Fitting a minibinder to a helix-turn-helix protein

A tryptophan sits on a strand of the target, a helix-turn-helix domain-containing protein from Actinomycetes. The site around it includes an open strand edge and a largely nonpolar helix face flanked by acidic residues. A 72-residue minibinder is modelled pairing its fourth strand with that edge and laying its first helix against that face. All structures and changes in binding here come from computation rather than measurement.

Target sequence: MTTYDVTATREGRWWVLTVPELGIAAQVHRLDEADEVSRSVVAAYLDICESDVAVDVSVLLPETTATLLAEAARDEDAARSALADAGAKRRSAVVSLLESGMTQREAARVLGLSPQRINQLVSRP

Starting binder: SSLRELIREAIRIARELARKYGKSESVSLYDPDTGREVPVLLEIESPDRARVTITYYDEDGDRRVVEMEIPL

Co-folded model of the target and the binder:
Amino acid sequence: MTTYDVTATREGRWWVLTVPELGIAAQVHRLDEADEVSRSVVAAYLDICESDVAVDVSVLLPETTATLLAEAARDEDAARSALADAGAKRRSAVVSLLESGMTQREAARVLGLSPQRINQLVSRP
Amino acid sequence: SSLRELIREAIRIARELARKYGKSESVSLYDPDTGREVPVLLEIESPDRARVTITYYDEDGDRRVVEMEIPL
Repeated sequence: MTTYDVTATREGRWWVLTVPELGIAAQVHRLDEADEVSRSVVAAYLDICESDVAVDVSVLLPETTATLLAEAARDEDAARSALADAGAKRRSAVVSLLESGMTQREAARVLGLSPQRINQLVSRP
Repeated sequence: SSLRELIREAIRIARELARKYGKSESVSLYDPDTGREVPVLLEIESPDRARVTITYYDEDGDRRVVEMEIPL
């Protein structure tokens, strides 16, 4: 049994299935057709049984789409880090006010936070 | 599968067309799984390359279209 690499690329309304080893391509409307169709095309082209053919279908995104997804992931990581930093700064601010002698109720009023949030911030390690 | 057999026969006919005519032809091929004849468009792009379009029905009766580019 031989395994053939198949590349699936979206072009317009079609999924283009390329089998580079054999120099053949096929086009299908839905990606879920890719495994069956590529196996049938390879088997027919080589005039062998489908049971003797395995395919490994890899989906390639357009380069611009891949770039946008990578940028979105970086932005999500940066946002997560910024939220963590903001939390740390709020905790430090509350701790500083309490160390100066302010009550938690007073700190909540000064900082515009709920008393519950003040308690949460000072309870963290 | 029926799709494999349809493609195999389409390739055989495309090779004959490329040698003899070099022109597109529509043929009807028999699909034994459905008992239907299905249309196949054979476009000879050059003596060594063809485009094959098969419109057939799957096991659920849904219409499917497969288009392929093959070396001859």

Each design mutates the baseline, meaning the best binder so far. Residues belong to the binder unless identified as the target's.

Problem: What is your best estimate of how Arg15Thr+Val66Asp+Met68Ala changes binding?

Solution: It weakens greatly, by this estimate, and no reliable complex emerges. In the baseline's fourth strand, Val66 rests on target Val37 and Met68 on target Ala26 and Val41, while helix residue Arg15 only grazes target Tyr45. Burying a charge and shrinking a nonpolar neighbor plausibly spoils this patch, though the mutations are not separated.

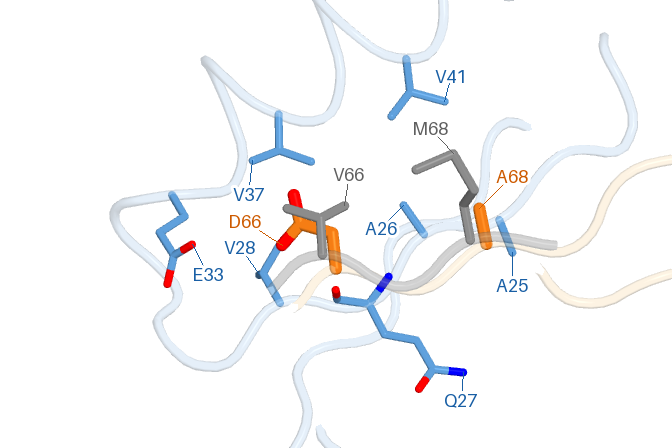
Met68Ala and Val66Asp are overlaid on the baseline pose near target Ala26, Val37 and Val41, with old side chains gray, new ones orange and target residues blue. Each close-up shows one of several predicted models, with close polar atoms joined by dashes; a bond that most other predictions lack is treated as absent in the text.

Problem: How should Ile11Val+Arg64Trp+Glu67Ser rank against the baseline?

Solution: Far below it in predicted binding, with no dependable placement. Baseline helix residue Ile11 touches target Tyr45, and strand residues Arg64 and Glu67 touch target Glu33 and Gln27, respectively. Either shortened side chain could be responsible, as could the bulky ring among charged residues.

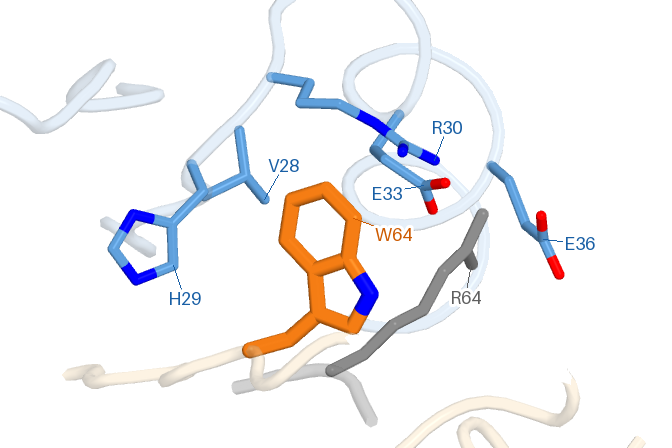
Arg64Trp is shown near target His29, Arg30 and Glu33.

Problem: How would you describe the impact of Ile11Val+Arg51Lys+Pro71Lys?

Solution: Strongly negative, the prediction says, and the bound arrangement is uncertain. Arg51, on the third strand, has no steady contact to lose, but Pro71 nestles against target Gly23, Ile24 and Tyr45. Replacing that ring while trimming Ile11 may loosen the packing around the target tyrosine.

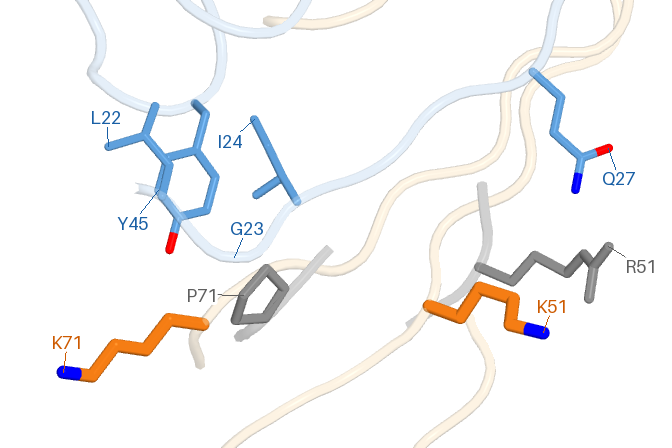
Pro71Lys and Arg51Lys appear with target Gly23, Ile24, Gln27 and Tyr45.

Problem: Does Arg49Ile make this a weaker binder?

Solution: No, predicted binding is about unchanged, and the baseline stays. Third-strand Arg49 merely brushes target Gly23, and isoleucine finds no lasting contact. Ile70 picks up target Tyr45 without evident benefit.

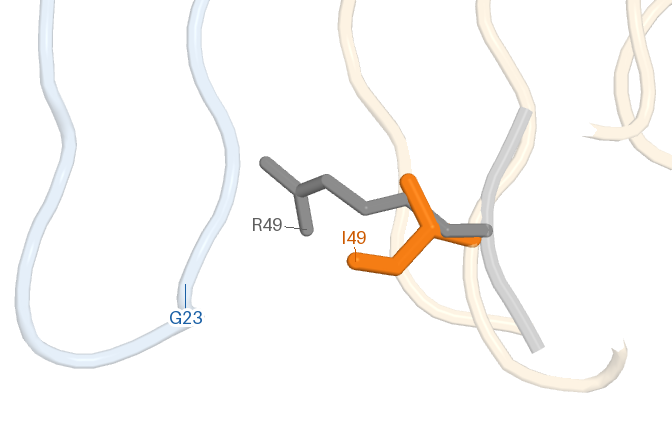
Arg49Ile is shown beside target Gly23.

Problem: What's the likely effect of Leu3Phe+Arg64Met+Glu69Ile?

Solution: A large predicted loss, with no trustworthy complex. Baseline helix residue Leu3 fits against target Val37 and Ser40, where phenylalanine may be too bulky. Methionine removes a positive charge beside target Glu33. Glu69 bonds to target Ala25 through its backbone, which isoleucine could in principle also do.

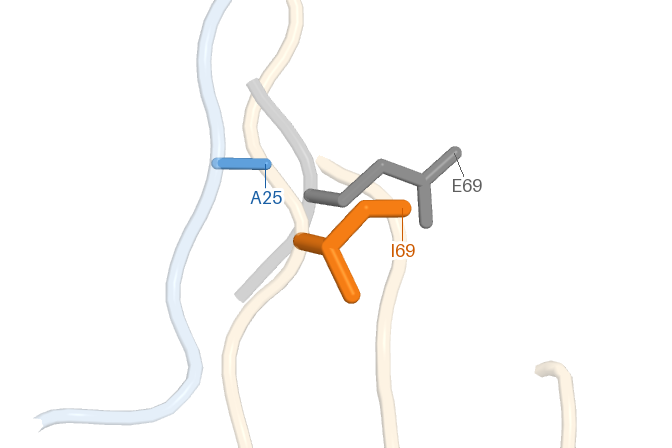
Glu69Ile is shown beside target Ala25.

Problem: True or false: Val66His would boost affinity.

Solution: False; computed affinity goes down, and the binder is no longer placed with confidence. This single mutation suggests that target Val37 prefers a compact nonpolar partner to a larger polar ring, consistent with the earlier aspartate design.

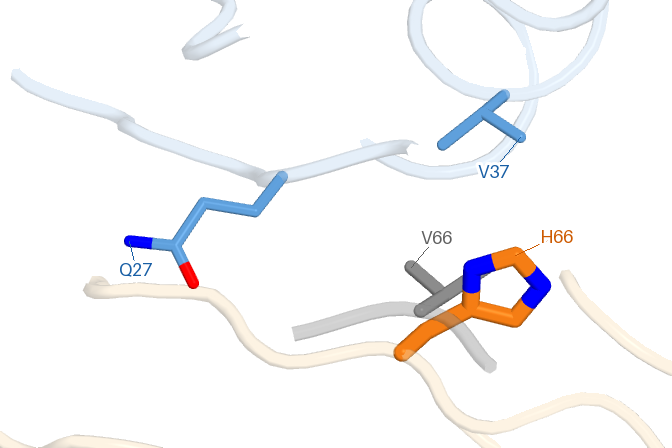
Val66His appears with target Gln27 and Val37.

Problem: Would you estimate that Leu3Phe+Arg49Lys strengthens, weakens or preserves binding?

Solution: Weakens it greatly, by this estimate, leaving no reliable structure to inspect. Position 49 has already tolerated isoleucine, so suspicion falls on fitting phenylalanine against target Val37 and Ser40.

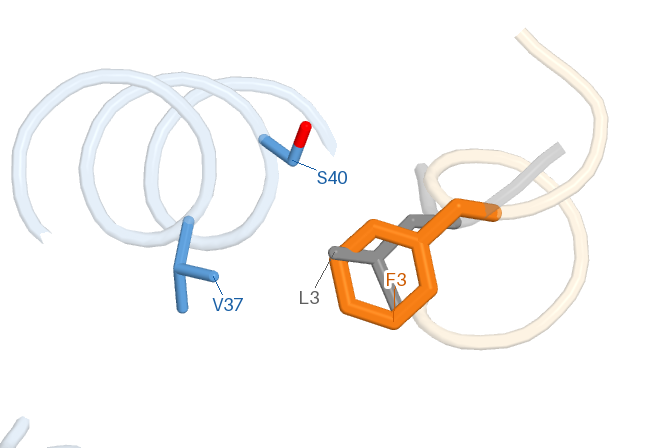
Leu3Phe appears with target Val37 and Ser40.

Problem: Where should Met68Ile rank against the baseline?

Solution: Above it in predicted binding, so it becomes the baseline. Isoleucine keeps the contact with target Val41 and gives up target Ala26. The contacts alone do not explain the gain, but a stiffer, beta-branched side chain may steady the pairing strand.

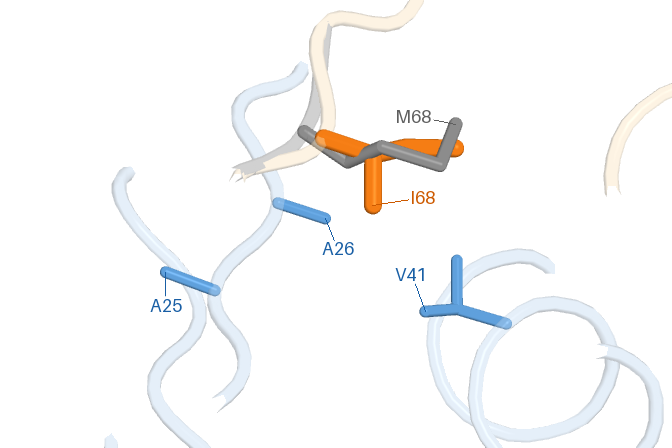
Met68Ile is shown with target Ala25, Ala26 and Val41.

Problem: What impact would you expect from Arg8Lys+Ile70Leu?

Solution: Positive, by prediction, and both mutations carry forward. On the helix, Arg8 only skims target Ala44 and Asp47, whereas Lys8 forms a salt bridge with that aspartate. On the strand, position 70 shifts from target Ile24 to target Tyr45. Pro71 also leaves target Ile24, and its backbone gains a hydrogen bond to the tyrosine. Either mutation could supply the benefit.

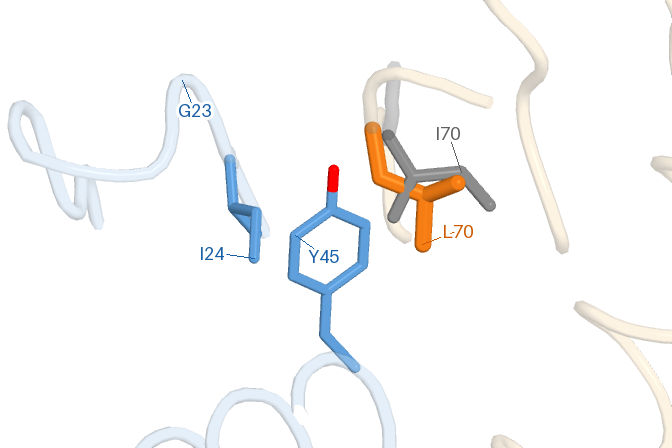
Ile70Leu is shown with target Gly23, Ile24 and Tyr45.

Problem: Does Arg15Gln+Arg64Leu weaken binding?

Solution: Yes, it is predicted to be far weaker. Leu64 still touches target Glu33 but cannot keep arginine's salt bridge, and Gln15 loses a faint contact with target Tyr45. Ile11's packing and Pro71's hydrogen bond with that tyrosine also go, as does Ser1's bond to target Ser40. The missing bridge is a plausible cause, though not an isolated one.

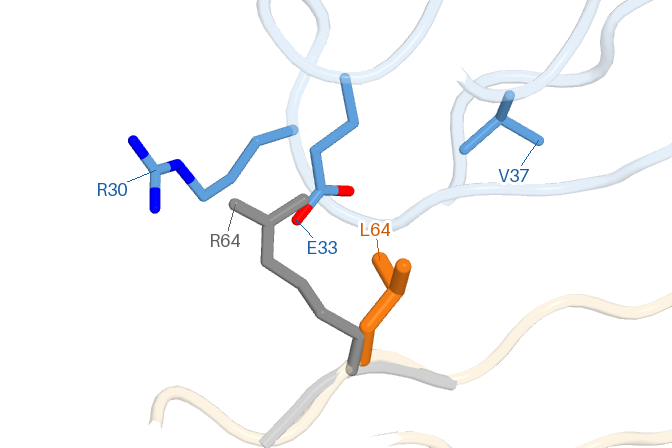
Arg64Leu appears with target Arg30, Glu33 and Val37.

Problem: What is Leu3Phe+Arg4Gln likely to do?

Solution: A loss in binding is predicted. On the helix, Gln4 retains arginine's hydrogen bond to the backbone of target Ile48 but loses the salt bridge to target Asp47. Both it and Ser1 let go of target Ser40. Phe3 keeps leucine's partners, so the ring can be accommodated here, though perhaps at a cost.

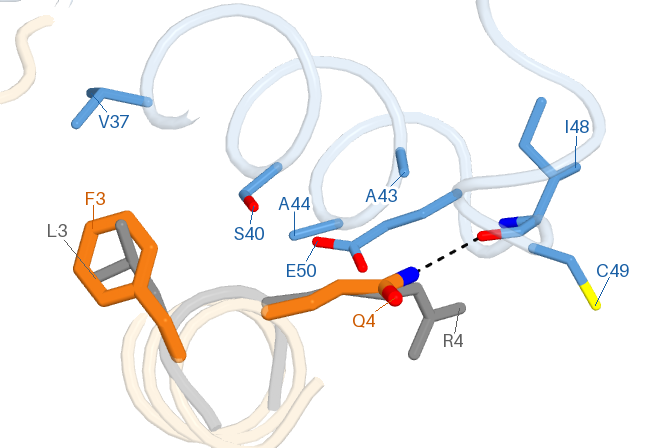
Arg4Gln and Leu3Phe appear with target Val37, Ser40, Ala44, Ile48 and Glu50.

Problem: True or false: Asp62Glu would raise affinity.

Solution: False; computed affinity stays level, and Asp62 remains. The longer side chain turns a glancing fourth-strand contact with target Arg30 into a salt bridge. Exposure to water may make that pairing worth little.

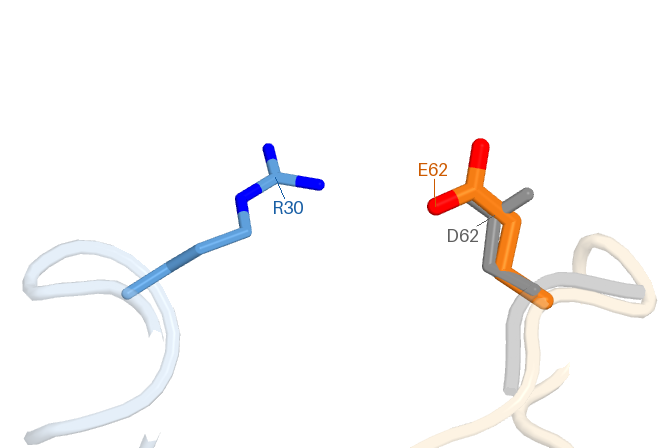
Asp62Glu is shown beside target Arg30.

Problem: What is your best estimate for Asp60Asn?

Solution: It preserves binding, by this estimate, and is not kept. Neither side chain at this loop position steadily touches the target, so the charge probably matters little.

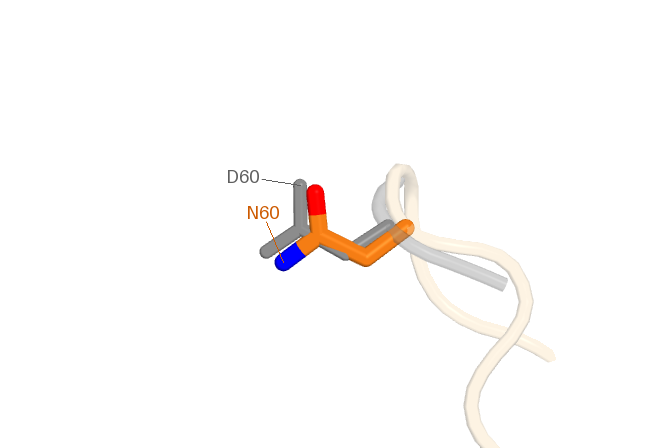
Asp60Asn is shown with no target residue close enough to draw.

Problem: How should Lys8Arg+Ile68Met be ranked?

Solution: Far below the baseline in modelled binding. Arg8 still bridges to target Asp47, though without lysine's packing, while Met68 regains target Ala26 and Leu70 adds target Ile24. The contacts poorly explain so large a drop. It supports keeping Lys8 and Ile68, and shows that extra contacts need not help.

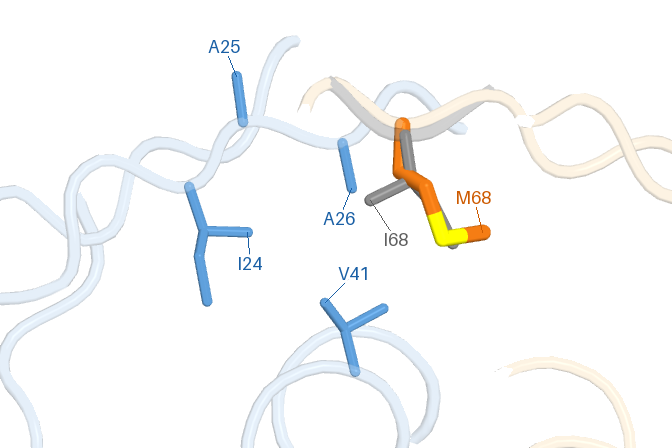
Ile68Met appears with target Ile24, Ala25, Ala26 and Val41.

Problem: How would you describe the impact of Tyr56Arg+Glu67Ile+Glu69Thr?

Solution: Positive, according to the prediction, and all three join the baseline. Ile67 keeps the packing and backbone pairing with target Gln27 and also reaches target Trp14. Thr69 preserves the backbone bond to target Ala25, while third-strand position 56 loses a marginal contact with target Val37. Covering the tryptophan and adding strand-favoring, beta-branched residues may both help, but the credit cannot be divided here.

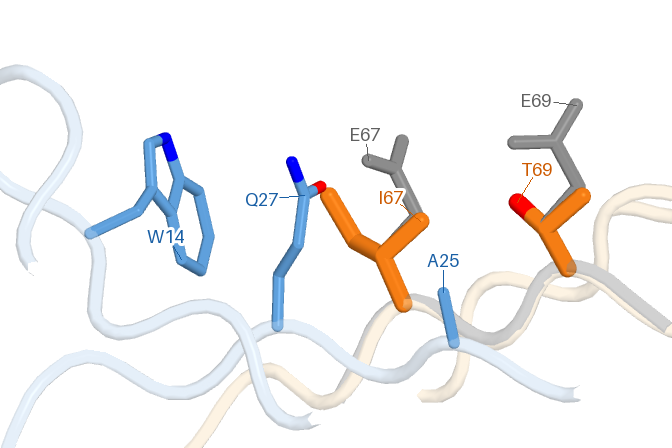
Glu67Ile and Glu69Thr appear with target Trp14, Ala25 and Gln27.

Problem: Does Ile67Ser make the binder weaker?

Solution: Yes, weaker as modelled. Serine still pairs with target Gln27 but no longer reaches target Trp14, and Pro71 loses its contact with target Gly23 and its bond to target Tyr45. Because the strand pairing survives, isoleucine's nonpolar side chain appears to matter in its own right.

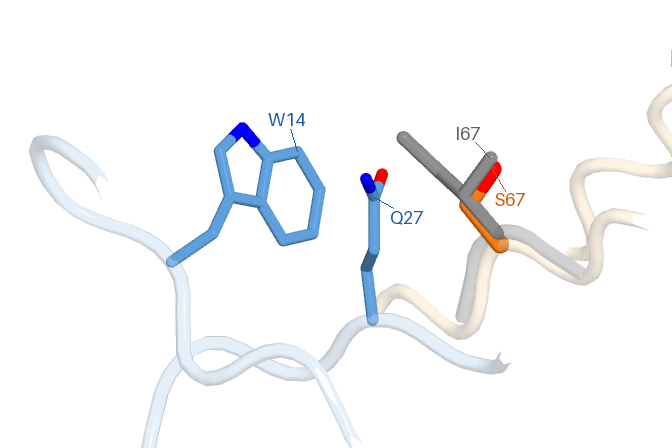
Ile67Ser is shown with target Trp14 and Gln27.

Problem: What's the likely effect of Ser1Ala+Arg49Lys+Leu70Met?

Solution: No real change is predicted, so the baseline holds. At the binder's tip, Ala1 loses serine's side-chain hydrogen bonds to target Ser40 and Glu50 but keeps a backbone bond to the glutamate. Lys49 has no steady contact, and Met70 takes over leucine's place on target Tyr45, suggesting that either nonpolar chain serves.

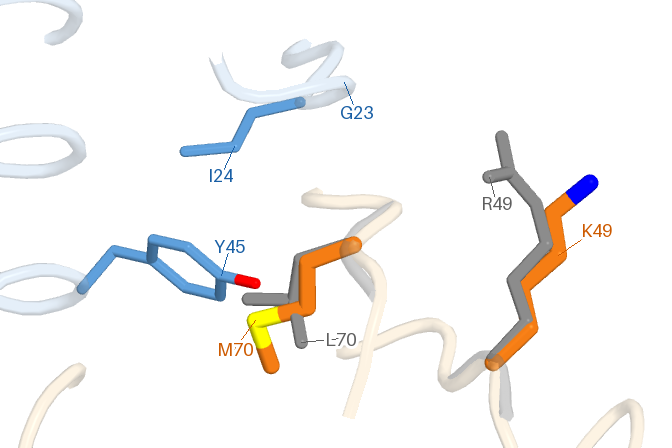
Leu70Met and Arg49Lys appear with target Gly23, Ile24 and Tyr45.

Problem: True or false: Asp62Glu+Val65Glu would boost affinity.

Solution: False; predicted affinity stays level, and neither is kept. Strand residue Glu65 lies against target Trp14 as valine does, perhaps using its methylene groups, and adds a backbone hydrogen bond to target His29. Glu62 finds no steady partner this time.

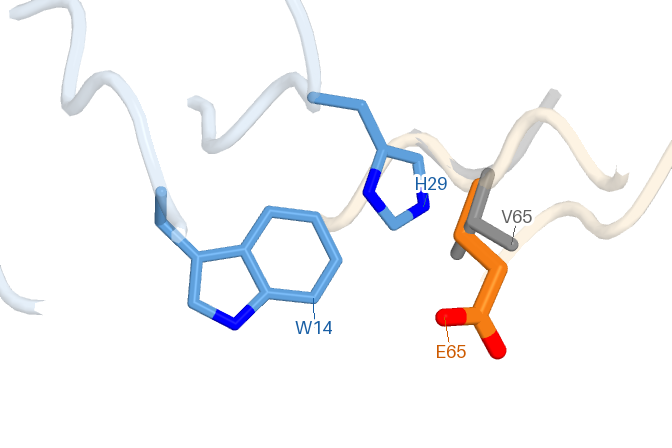
Val65Glu is shown with target Trp14 and His29.

Problem: Would you estimate that Ile7Thr+Asp62Glu strengthens, weakens or preserves binding?

Solution: Preserves it, by this estimate, and the baseline stands. Helix residue Thr7 keeps target Ala44 but loses target Ser40 and Val41, while Glu62 again has no lasting contact. Leu70 gains target Ile24 as Pro71 loses its bond to target Tyr45. Why the losses cost so little is unclear.

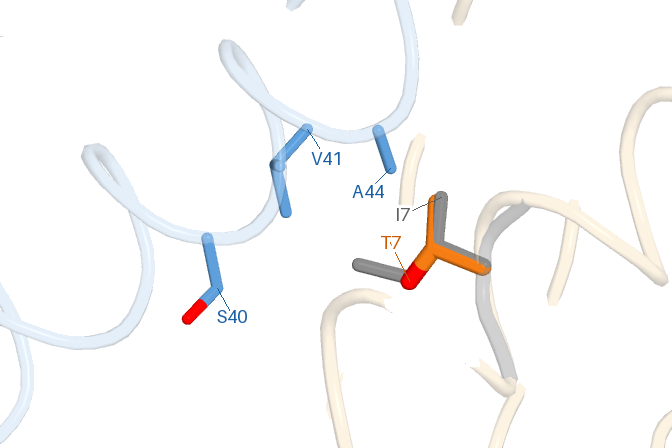
Ile7Thr appears with target Ser40, Val41 and Ala44.

The best design is Arg8Lys+Tyr56Arg+Glu67Ile+Met68Ile+Glu69Thr+Ile70Leu. It is predicted to bind far better than the start, with a confidently modelled interface.

Final binder: SSLRELIKEAIRIARELARKYGKSESVSLYDPDTGREVPVLLEIESPDRARVTITRYDEDGDRRVVIITLPL

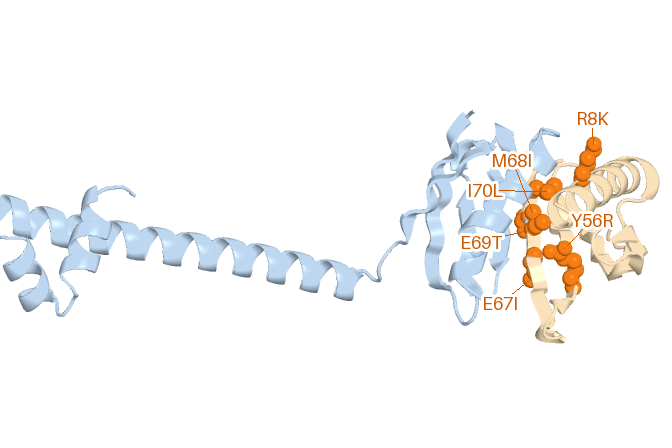
The final complex shows the target in pale blue and the binder in pale orange, with side chains that differ from the start as orange spheres.

Against this target, the predictions favor a strand whose positions 67 and 69 pair with the backbone of target Gln27 and Ala25. They favor branched nonpolar side chains along it: Val66 on target Val37, Ile67 on target Trp14 and Ile68 on target Val41. Ile11, Pro71 and leucine or methionine at position 70 gather around target Tyr45. Positive charges border this core, with Arg4 and Lys8 meeting target Asp47 and Arg64 meeting target Glu33, although the evidence for them comes from combined mutations.

Positions 1, 7, 49, 60, 62 and 65 appear more forgiving. The predictions argue against polar residues at 66, serine at 67 and methionine at 68. Less directly, they also discourage phenylalanine at 3, trimming Ile11, replacing Pro71 and removing the positive charge at 4 or 64.